Client: Here is the target, a phosphotyrosine protein phosphatase I domain-containing protein from mosquitoes (Culicidae): MKVLFVCIGNSCRSPMAESVLKSMASEHGLTDWYVDSAALREWNVGRGPEERALAVLAEHGLTSDHVGRLIRADDFRQFDYVFGMDESNVADLLHRAPVDGRAKIELLGNYRGKELDRIIIDPYFEHGIHGFRRCFDQIMICCANFIKTHGRTGQ

And here is the starting design, a 65-residue minibinder: QREFTPKDRANLEEAAEKFKAYLRRNGRSSATEEEIDDFLKRLYSIFEGVDRAYVRREFLELLRQ

The predicted pose of the binder on its target:
């Protein structure tokens, strides 16, 4: 399984999602899973995750050494899933996807379960850390459900 | 200093709309000085190399709209 998380800046939501799913996949023995993240804008290319994202990851014993990068056309050929965090991400991804792309493009929040918002709102421009904790909680639930759905090595 | 491009303007407009959406979600029509200063640090990072006084001016103008 190859999963790419995408948000506008690749500094907040998508690196947190990458770190969470990597950790969960490892805990479930899914050693053949490949997880990465990328940006729709050049805003933070070449930089690590935003300090509030790193702080929230650390509250849960997680880290990230991700370096922000733009999404590439080949990402749609190499990955099984390309997740956007909000509707504008998915619309942008669908617009960029090459004709020969094979990745399933959808909202990460489609895996939220029954009672949560489908949209993981961009916390970058919000004051303080609360928005980052909210996003992390949503990401945890979605990633757990994604593994529950796809993480079985059955026949 | 690098030039402020049409692409930079589109990015600034998108960022300002996200900031206004944040205020609206919290039932507010205006930001505190601390919130504005905090947000400007993020804009300066996004528009690295552009004149900061110009970025600040254009952002505050967009907030009035």
């Amino acid at each position: 399984m190859k999963v790419l998380f995408v948000c506008i800046g690749n500094s907040c939501r998508s690196p947190m999602a990458e770190s969470v799913l990597k950790s969960m996949a490892s805990e479930h023995g899914l050693t053949d899973w490949y997880v990465d993240s990328a940006a729709l804008r050049e805003w933070n290319v070449g930089r690590g995750p935003e300090e509030r994202a790193l702080a929230v990851l650390a509250e849960h014993g997680l880290t990230s050494d991700h370096v922000g990068r733009l999404i590439r056309a080949d990402d749609f050929r190499q990955f099984d899933y390309v997740f956007g965090m909000d509707e504008s991400n998915v619309a942008d991804l669908l617009h960029r996807a090459p004709v020969d792309g094979r990745a399933k493009i959808e909202l990460l929040g489609n895996y939220r379960g029954k009672e949560l918002d489908r949209i993981i709102i961009d916390p970058y421009f919000e004051h303080g850390i609360h928005g980052f904790r909210r996003c992390f909680d949503q990401i945890m639930i979605c990633c757990a459900n994604f593994i529950k759905t796809h993480g079985r090595t059955g026949q | 200093q690098r030039e402020f491009t049409p692409k930079d303007r589109a990015n600034l407009e998108e960022a300002a709309e996200k900031f206004k959406a944040y205020l609206r979600r919290n039932g507010r029509s205006s930001a505190t000085e601390e919130e504005i200063d905090d947000f400007l640090k993020r804009l300066y990072s996004i528009f690295e190399g552009v004149d900061r006084a110009y970025v600040r001016r254009e952002f505050l103008e967009l907030l009035r709209q």

How does it sit on the target?

Consultant: The prediction cannot place it reliably, so it has no contacts we can trust. Every structure and every effect on binding we discuss comes from computation rather than measurement.

Client: What would you expect from Ile46Val in the binder?

Consultant: Expect weaker binding than the starting design. The mutation trims a methyl group from a hydrophobic side chain in helix 2. Neither version settles convincingly on the target, so contacts cannot explain the drop.

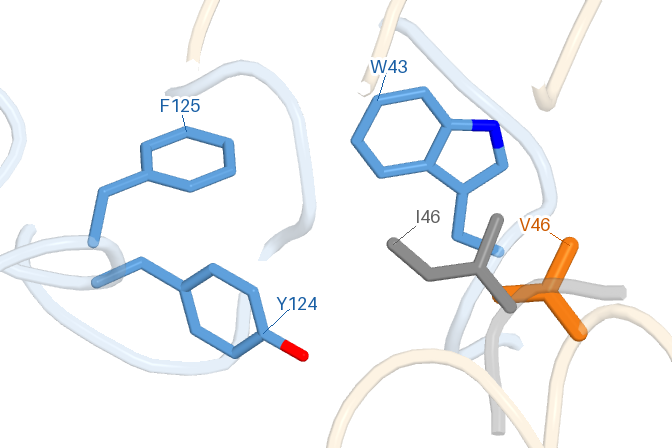
Ile46Val near target Trp43, Tyr124 and Phe125, with the old side chain gray, the new one orange and target residues blue. These views use one predicted model apiece and draw its polar contacts as dashes; a bond that most other predictions lack is treated as absent in the text.

Client: Characterise the binding outcome of Arg25Phe.

Consultant: Impaired binding is predicted. A flexible, positive side chain in helix 1 becomes an aromatic ring, but the binder's placement stays uncertain, and so does the cause.

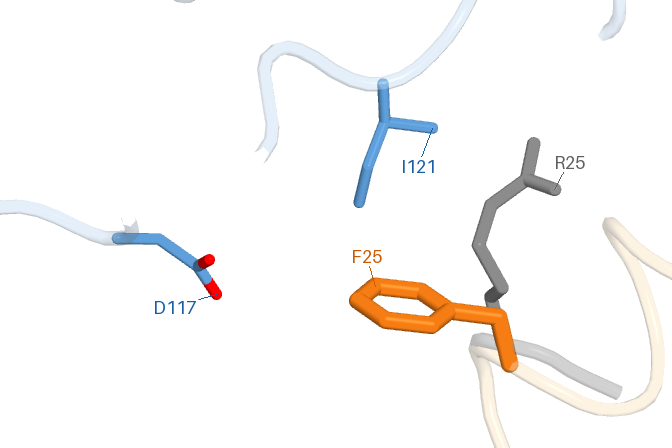
Arg25Phe with target Asp117 and Ile121, the old binder overlaid on the new pose.

Client: Explain briefly how Ser45Pro + Ile46Met changes binding.

Consultant: It erodes predicted binding. Proline lacks the backbone hydrogen that helices use for hydrogen bonding, so it may disturb helix 2. With no dependable pose and both mutations arriving together, that is only a guess.

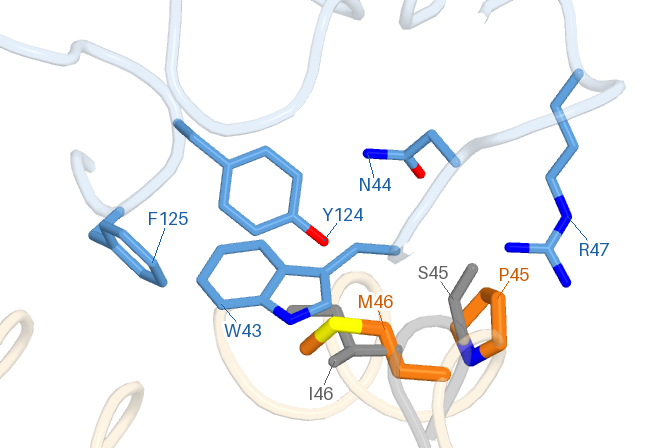
Ser45Pro + Ile46Met with target Trp43, Asn44, Arg47, Tyr124 and Phe125.

Client: Would Arg42Leu + Ser45Tyr hurt the binder's grip?

Consultant: Yes, it is predicted to weaken binding. Helix 2 loses a positive charge and gains hydrophobic surface, still without a clear docking position to interpret. The starting design remains the best design so far.

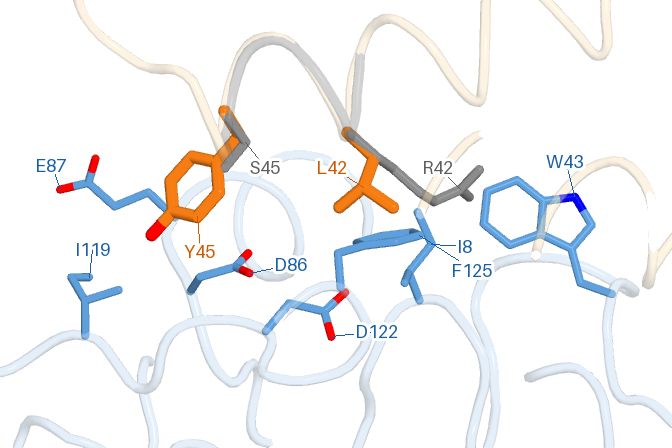
Arg42Leu + Ser45Tyr, the old binder overlaid on the new pose, with target residues including Trp43, Asp86, Asp122 and Phe125.

Client: What would you expect from Tyr22Ser + Ser45Lys?

Consultant: Expect stronger binding, probably. The binder now takes a well-defined position. Its Ser22, in helix 1, rests against target Phe125, and the backbone of its Lys45, in helix 2, hydrogen-bonds to target Arg47. Removing the bulky tyrosine may let helix 1 approach the target, though neither mutation can be credited alone. Both are carried forward in the best design so far.

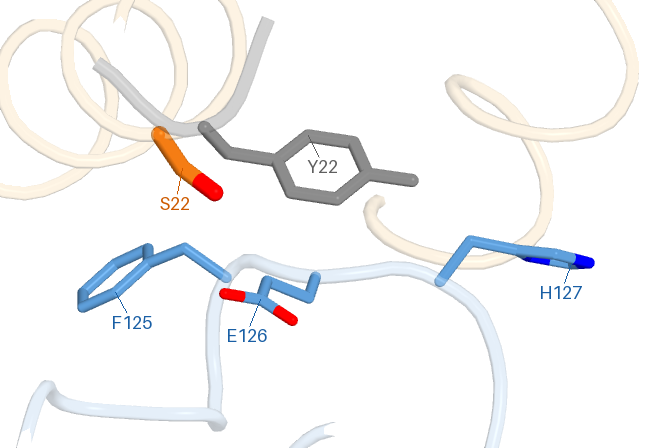
Tyr22Ser with target Phe125, Glu126 and His127.

Client: Characterise the outcome of Ser22Ala on that background.

Consultant: Essentially unchanged binding, as modelled. Alanine lies against target Phe125 just as serine does, which suggests that small size matters more here than the hydroxyl. Ser22 stays.

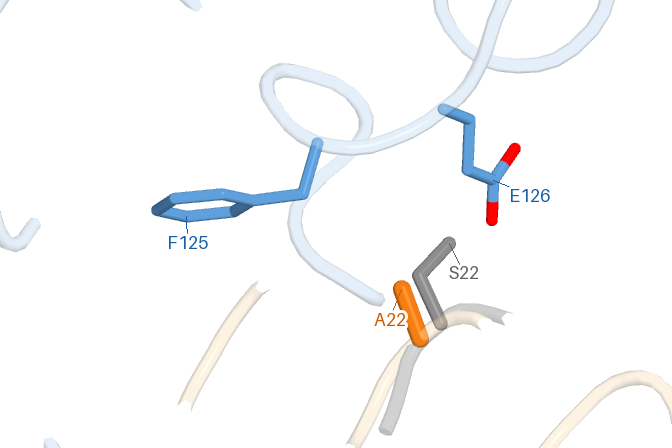
Ser22Ala with target Phe125 and Glu126.

Client: How does Arg42Val change binding?

Consultant: It erodes predicted binding severely. From helix 2, binder Arg42 forms a salt bridge with target Glu50, lies against target Tyr124 and hydrogen-bonds to that residue's backbone, despite the like charge of target Arg52 nearby. Valine is short and has no polar group to offer, and the binder no longer docks reliably. Arginine looks like an anchor, and it is kept.

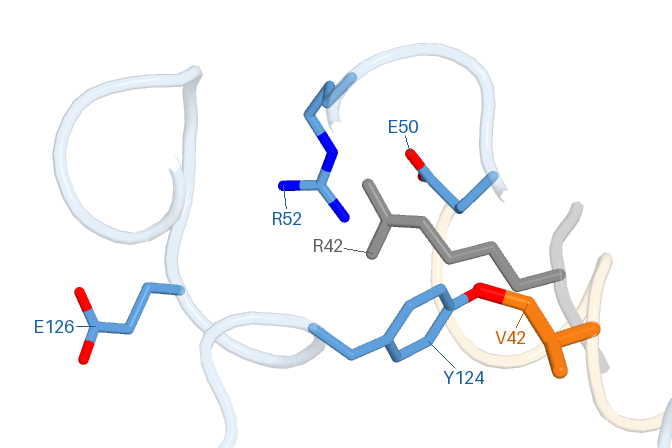
Arg42Val with target Glu50, Arg52, Tyr124 and Glu126.

Client: Would Glu14Val + Phe39Met hurt the grip?

Consultant: No, predicted binding holds about steady. In helix 1, Val14 gives up glutamate's salt bridge to target Arg41 but touches both that residue and target Trp43. In helix 2, Met39 keeps phenylalanine's contact with target Phe125 and loses Tyr124.

Elsewhere, binder Asn11 gains a hydrogen bond to target Arg41, binder Ala15 meets target Phe125, and binder Lys18 comes near the like charge of target Arg13. Gains and losses may cancel. Neither mutation is adopted.

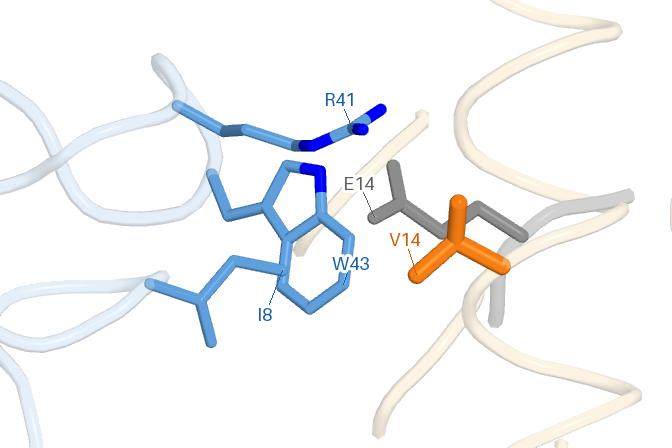
Glu14Val with target Ile8, Arg41 and Trp43.

Client: What would you expect from Ser22Glu + Asn26Val?

Consultant: Expect much weaker binding. Beforehand, binder Ser22 sits against target Phe125, while Asn26, also in helix 1, only grazes target Glu126. Afterwards there is no trustworthy pose. A longer, charged side chain may fit poorly where serine and alanine both serve, though the valine could share the blame. The pair is dropped.

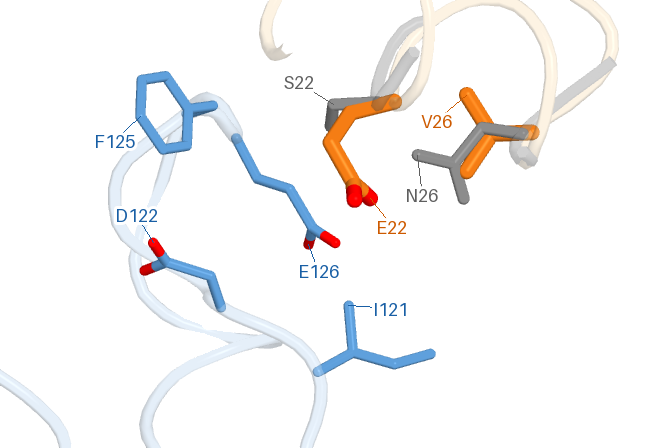
Ser22Glu + Asn26Val overlaid on the earlier design's pose, with target Ile121, Asp122, Phe125 and Glu126.

Client: Characterise the binding outcome of Phe19Tyr.

Consultant: Greatly improved binding is predicted. Phenylalanine at this helix 1 position hardly reaches target Phe125, whereas tyrosine lies against target His127 and hydrogen-bonds to it. The added hydroxyl probably suits histidine's polar ring.

Binder Ser22 also gains a hydrogen bond to the backbone of target Phe125. Binder Asp38 loses its contacts with target His127, and binder Lys18 leaves target Ile8. This becomes the best design so far.

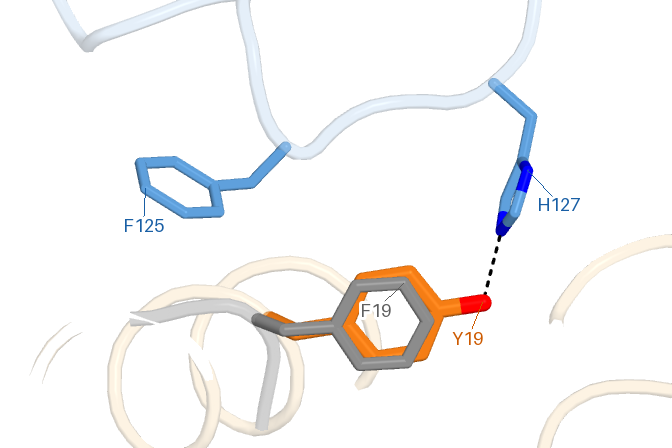
Phe19Tyr with target Phe125 and His127.

Client: What does Ala15Phe do to binding?

Consultant: It boosts modelled binding. Alanine, in helix 1, just brushes target Phe125, while phenylalanine reaches target Trp43, Tyr124 and Phe125. It plausibly fills hydrophobic space among those rings that a methyl group leaves empty. Phe15 is carried forward.

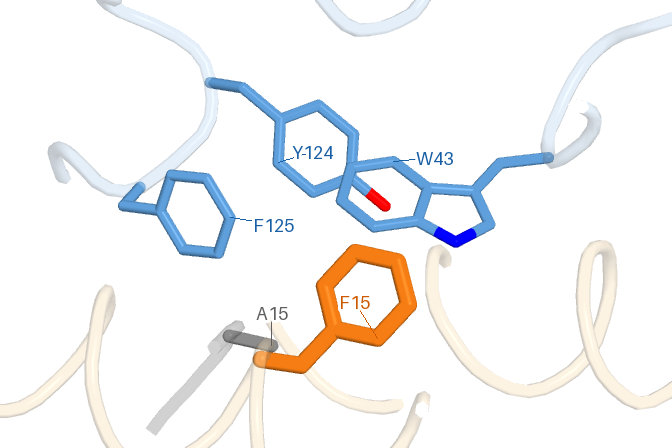
Ala15Phe with target Trp43, Tyr124 and Phe125.

Client: Would Arg25Leu + Asn26Ile loosen the binder's hold?

Consultant: Yes, binding is expected to weaken. Binder Arg25 leans on target Ile121 and binder Asn26 skims target Glu126, but neither replacement keeps a consistent contact. Arginine's length may provide packing that leucine cannot reach, although the pair does not isolate that effect. Both are left behind.

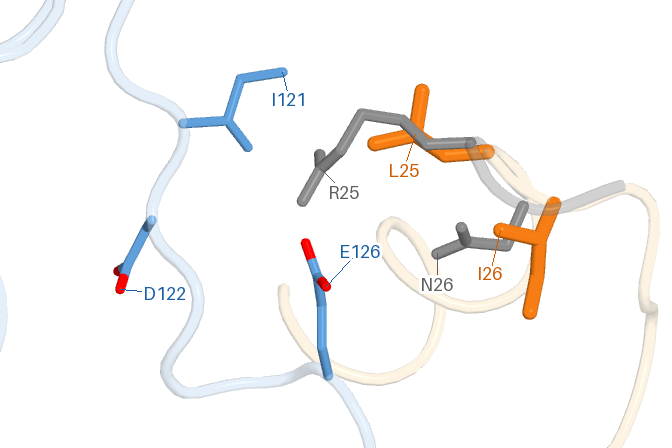
Arg25Leu + Asn26Ile with target Ile121, Asp122 and Glu126.

Client: What would you expect from Phe15Leu + Ile46Val?

Consultant: Expect stronger binding, probably. Binder Leu15 retains target Trp43 and Phe125 but releases Tyr124, and Val46 touches target Trp43 as isoleucine does. Binder Arg42 picks up hydrogen bonds to the backbone of target Tyr124 and Glu126, and binder Glu14 gains packing against target Arg41.

Smaller side chains may let the helices seat more closely, but their separate contributions are unknown. Ile46Val alone ranks below the starting design, so either its effect depends on context or the leucine outweighs it. Both join the best design so far.

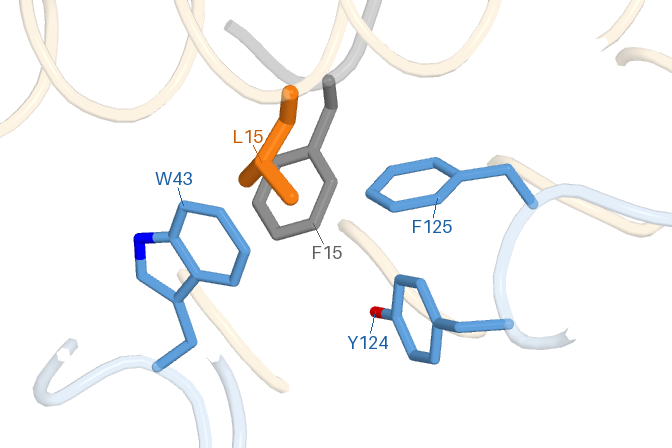
Phe15Leu with target Trp43, Tyr124 and Phe125.

Client: Characterise the outcome of Leu15Trp + Arg42Trp.

Consultant: Heavily impaired binding, by prediction. Binder Leu15 fits against target Trp43 and Phe125, and binder Arg42 bonds to the target backbone, but with tryptophans the docking becomes uncertain. The large rings may crowd the interface, and tryptophan cannot reproduce arginine's hydrogen bonding. That agrees with Arg42Val, though either mutation could contribute. Neither is kept.

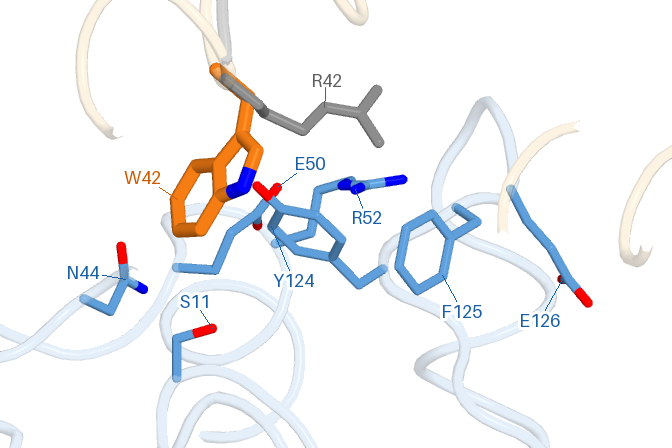
Arg42Trp overlaid on the earlier design's pose, with target residues including Glu50, Arg52, Tyr124 and Glu126.

Client: Explain how Glu14Leu changes binding.

Consultant: It erodes computed binding. Binder Glu14 lies against target Arg41 and Trp43 and forms a salt bridge with the arginine. Leucine retains only the tryptophan contact, and binder Arg42 loses its bond to the backbone of target Glu126.

Losing hold of target Arg41 may be the cost, since the earlier design containing Val14 still touches it and holds level. Glu14 stays.

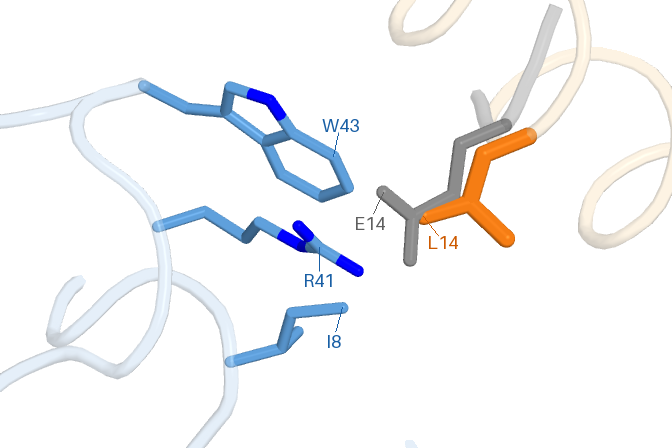
Glu14Leu with target Ile8, Arg41 and Trp43.

Client: Would Lys18Leu hurt the grip?

Consultant: No, binding is predicted to stay about the same. In the best design so far, Lys18 in helix 1 touches target Ile8, Trp43 and Phe125, and leucine keeps both aromatic contacts. Lysine probably serves here mainly through its hydrocarbon stem, which leucine can mimic. Lys18 is retained.

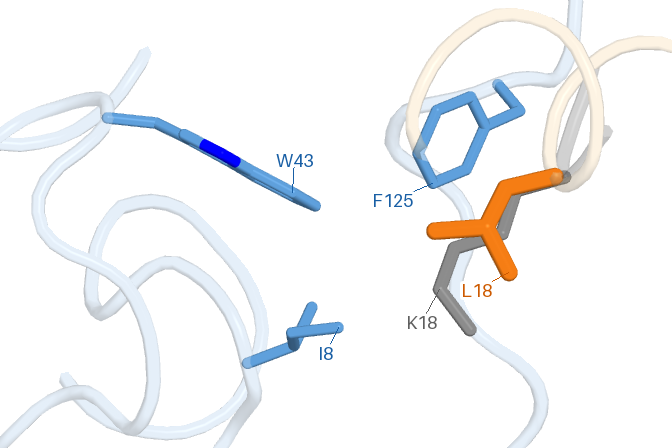
Lys18Leu with target Ile8, Trp43 and Phe125.

Client: What would you expect from Asn11Glu + Lys18Arg?

Consultant: Expect weaker binding. Binder Asn11, in helix 1, hydrogen-bonds to target Glu42 and Trp43 and rests on the tryptophan. Glutamate keeps the bond to Trp43 and adds a salt bridge to target Arg41, but brings negative charge beside Glu42.

Binder Arg18 keeps only target Phe125, and binder Glu14 loses its packing on target Arg41. Repulsion and lost packing plausibly outweigh the new salt bridge, and the pair is set aside.

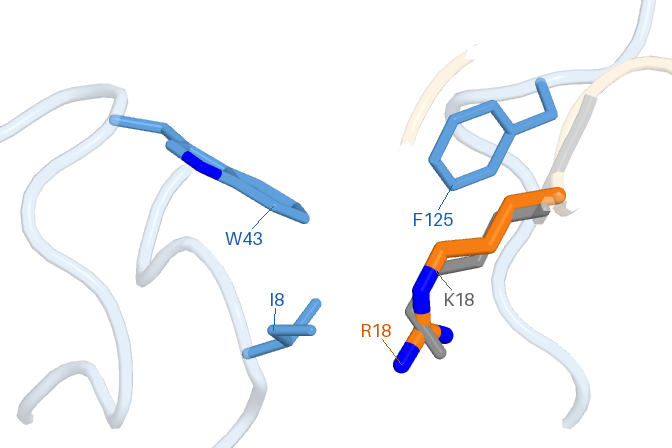
Lys18Arg with target Ile8, Trp43 and Phe125.

Client: Characterise the binding outcome of Asn11Tyr + Glu14Phe.

Consultant: Sharply impaired binding is predicted. Both new rings touch target Trp43, and Phe14 also reaches target Ile8, but the hydrogen bonds of Asn11 and the salt bridge of Glu14 disappear. Binder Leu15 loses target Trp43, and binder Lys18 loses both Ile8 and Trp43.

A new salt bridge from binder Lys45 to target Glu51 does not make up the difference. The rings may displace neighbours that already fit well, and neither is kept.

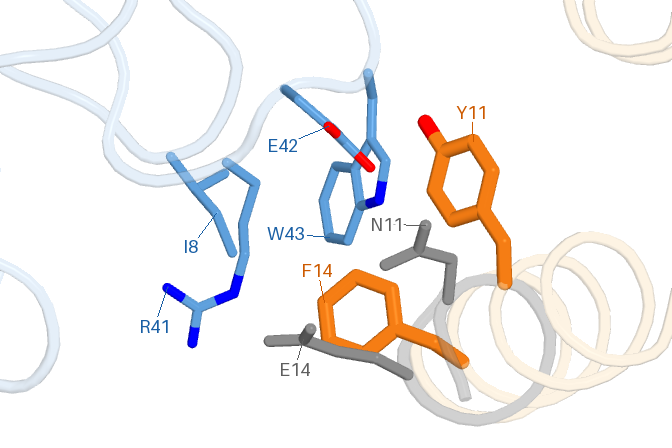
Asn11Tyr + Glu14Phe with target Ile8, Arg41, Glu42 and Trp43.

Client: Which design ranks best overall?

Consultant: The one carrying Ala15Leu + Phe19Tyr + Tyr22Ser + Ser45Lys + Ile46Val relative to the start: QREFTPKDRANLEELAEKYKASLRRNGRSSATEEEIDDFLKRLYKVFEGVDRAYVRREFLELLRQ

Its predicted binding is far better than the starting design's, and its interface is modelled with confidence. Helices 1 and 2 lie across a site made mostly of target loops.

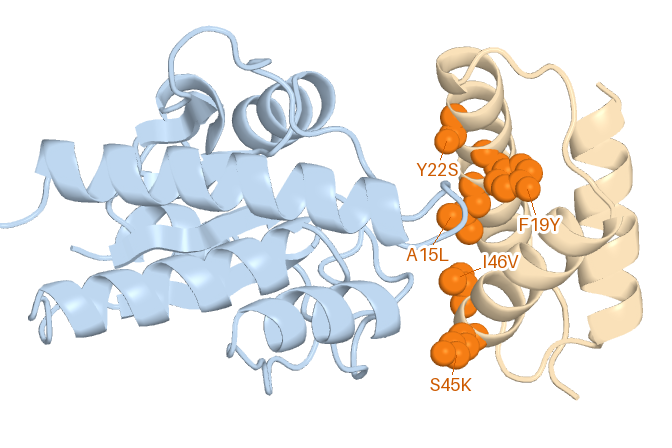
The whole final complex, with the target pale blue, the binder pale orange and side chains that differ from the start as orange spheres.

Client: So what does this target want from a binder?

Consultant: The predictions favor a snug hydrophobic cover over target Trp43, Tyr124 and Phe125, supplied by binder Leu15, Phe39, Val46 and the stem of Lys18. Position 15 does better with more bulk than alanine, and leucine is enough. Position 18 accepts lysine or leucine, while position 22 suits a small residue, serine or alanine.

Around that patch, they favor well-matched polar groups. The clearest cases are binder Tyr19, bonding to target His127, and binder Arg42, bonding to the backbone of target Tyr124 and Glu126. Binder Glu14 pairs with target Arg41, and the neutral Asn11 bonds to target Glu42 and Trp43. At the edges, binder Lys7 and Glu48 form salt bridges with target Glu42 and Arg47 respectively, though no design tests them. The backbone of binder Lys45 also meets target Arg47, and binder Arg25 rests on target Ile121.

The predictions argue against replacing binder Arg42 or putting leucine at 14. On the less direct evidence of paired mutations, they also disfavor large or charged residues at 22, aromatic rings at 11 and 14, negative charge at 11, and branched hydrophobic residues at 25 and 26. Added hydrophobic bulk appears to help where it fills a gap, and to hurt where it displaces a well-placed hydrogen bond or salt bridge.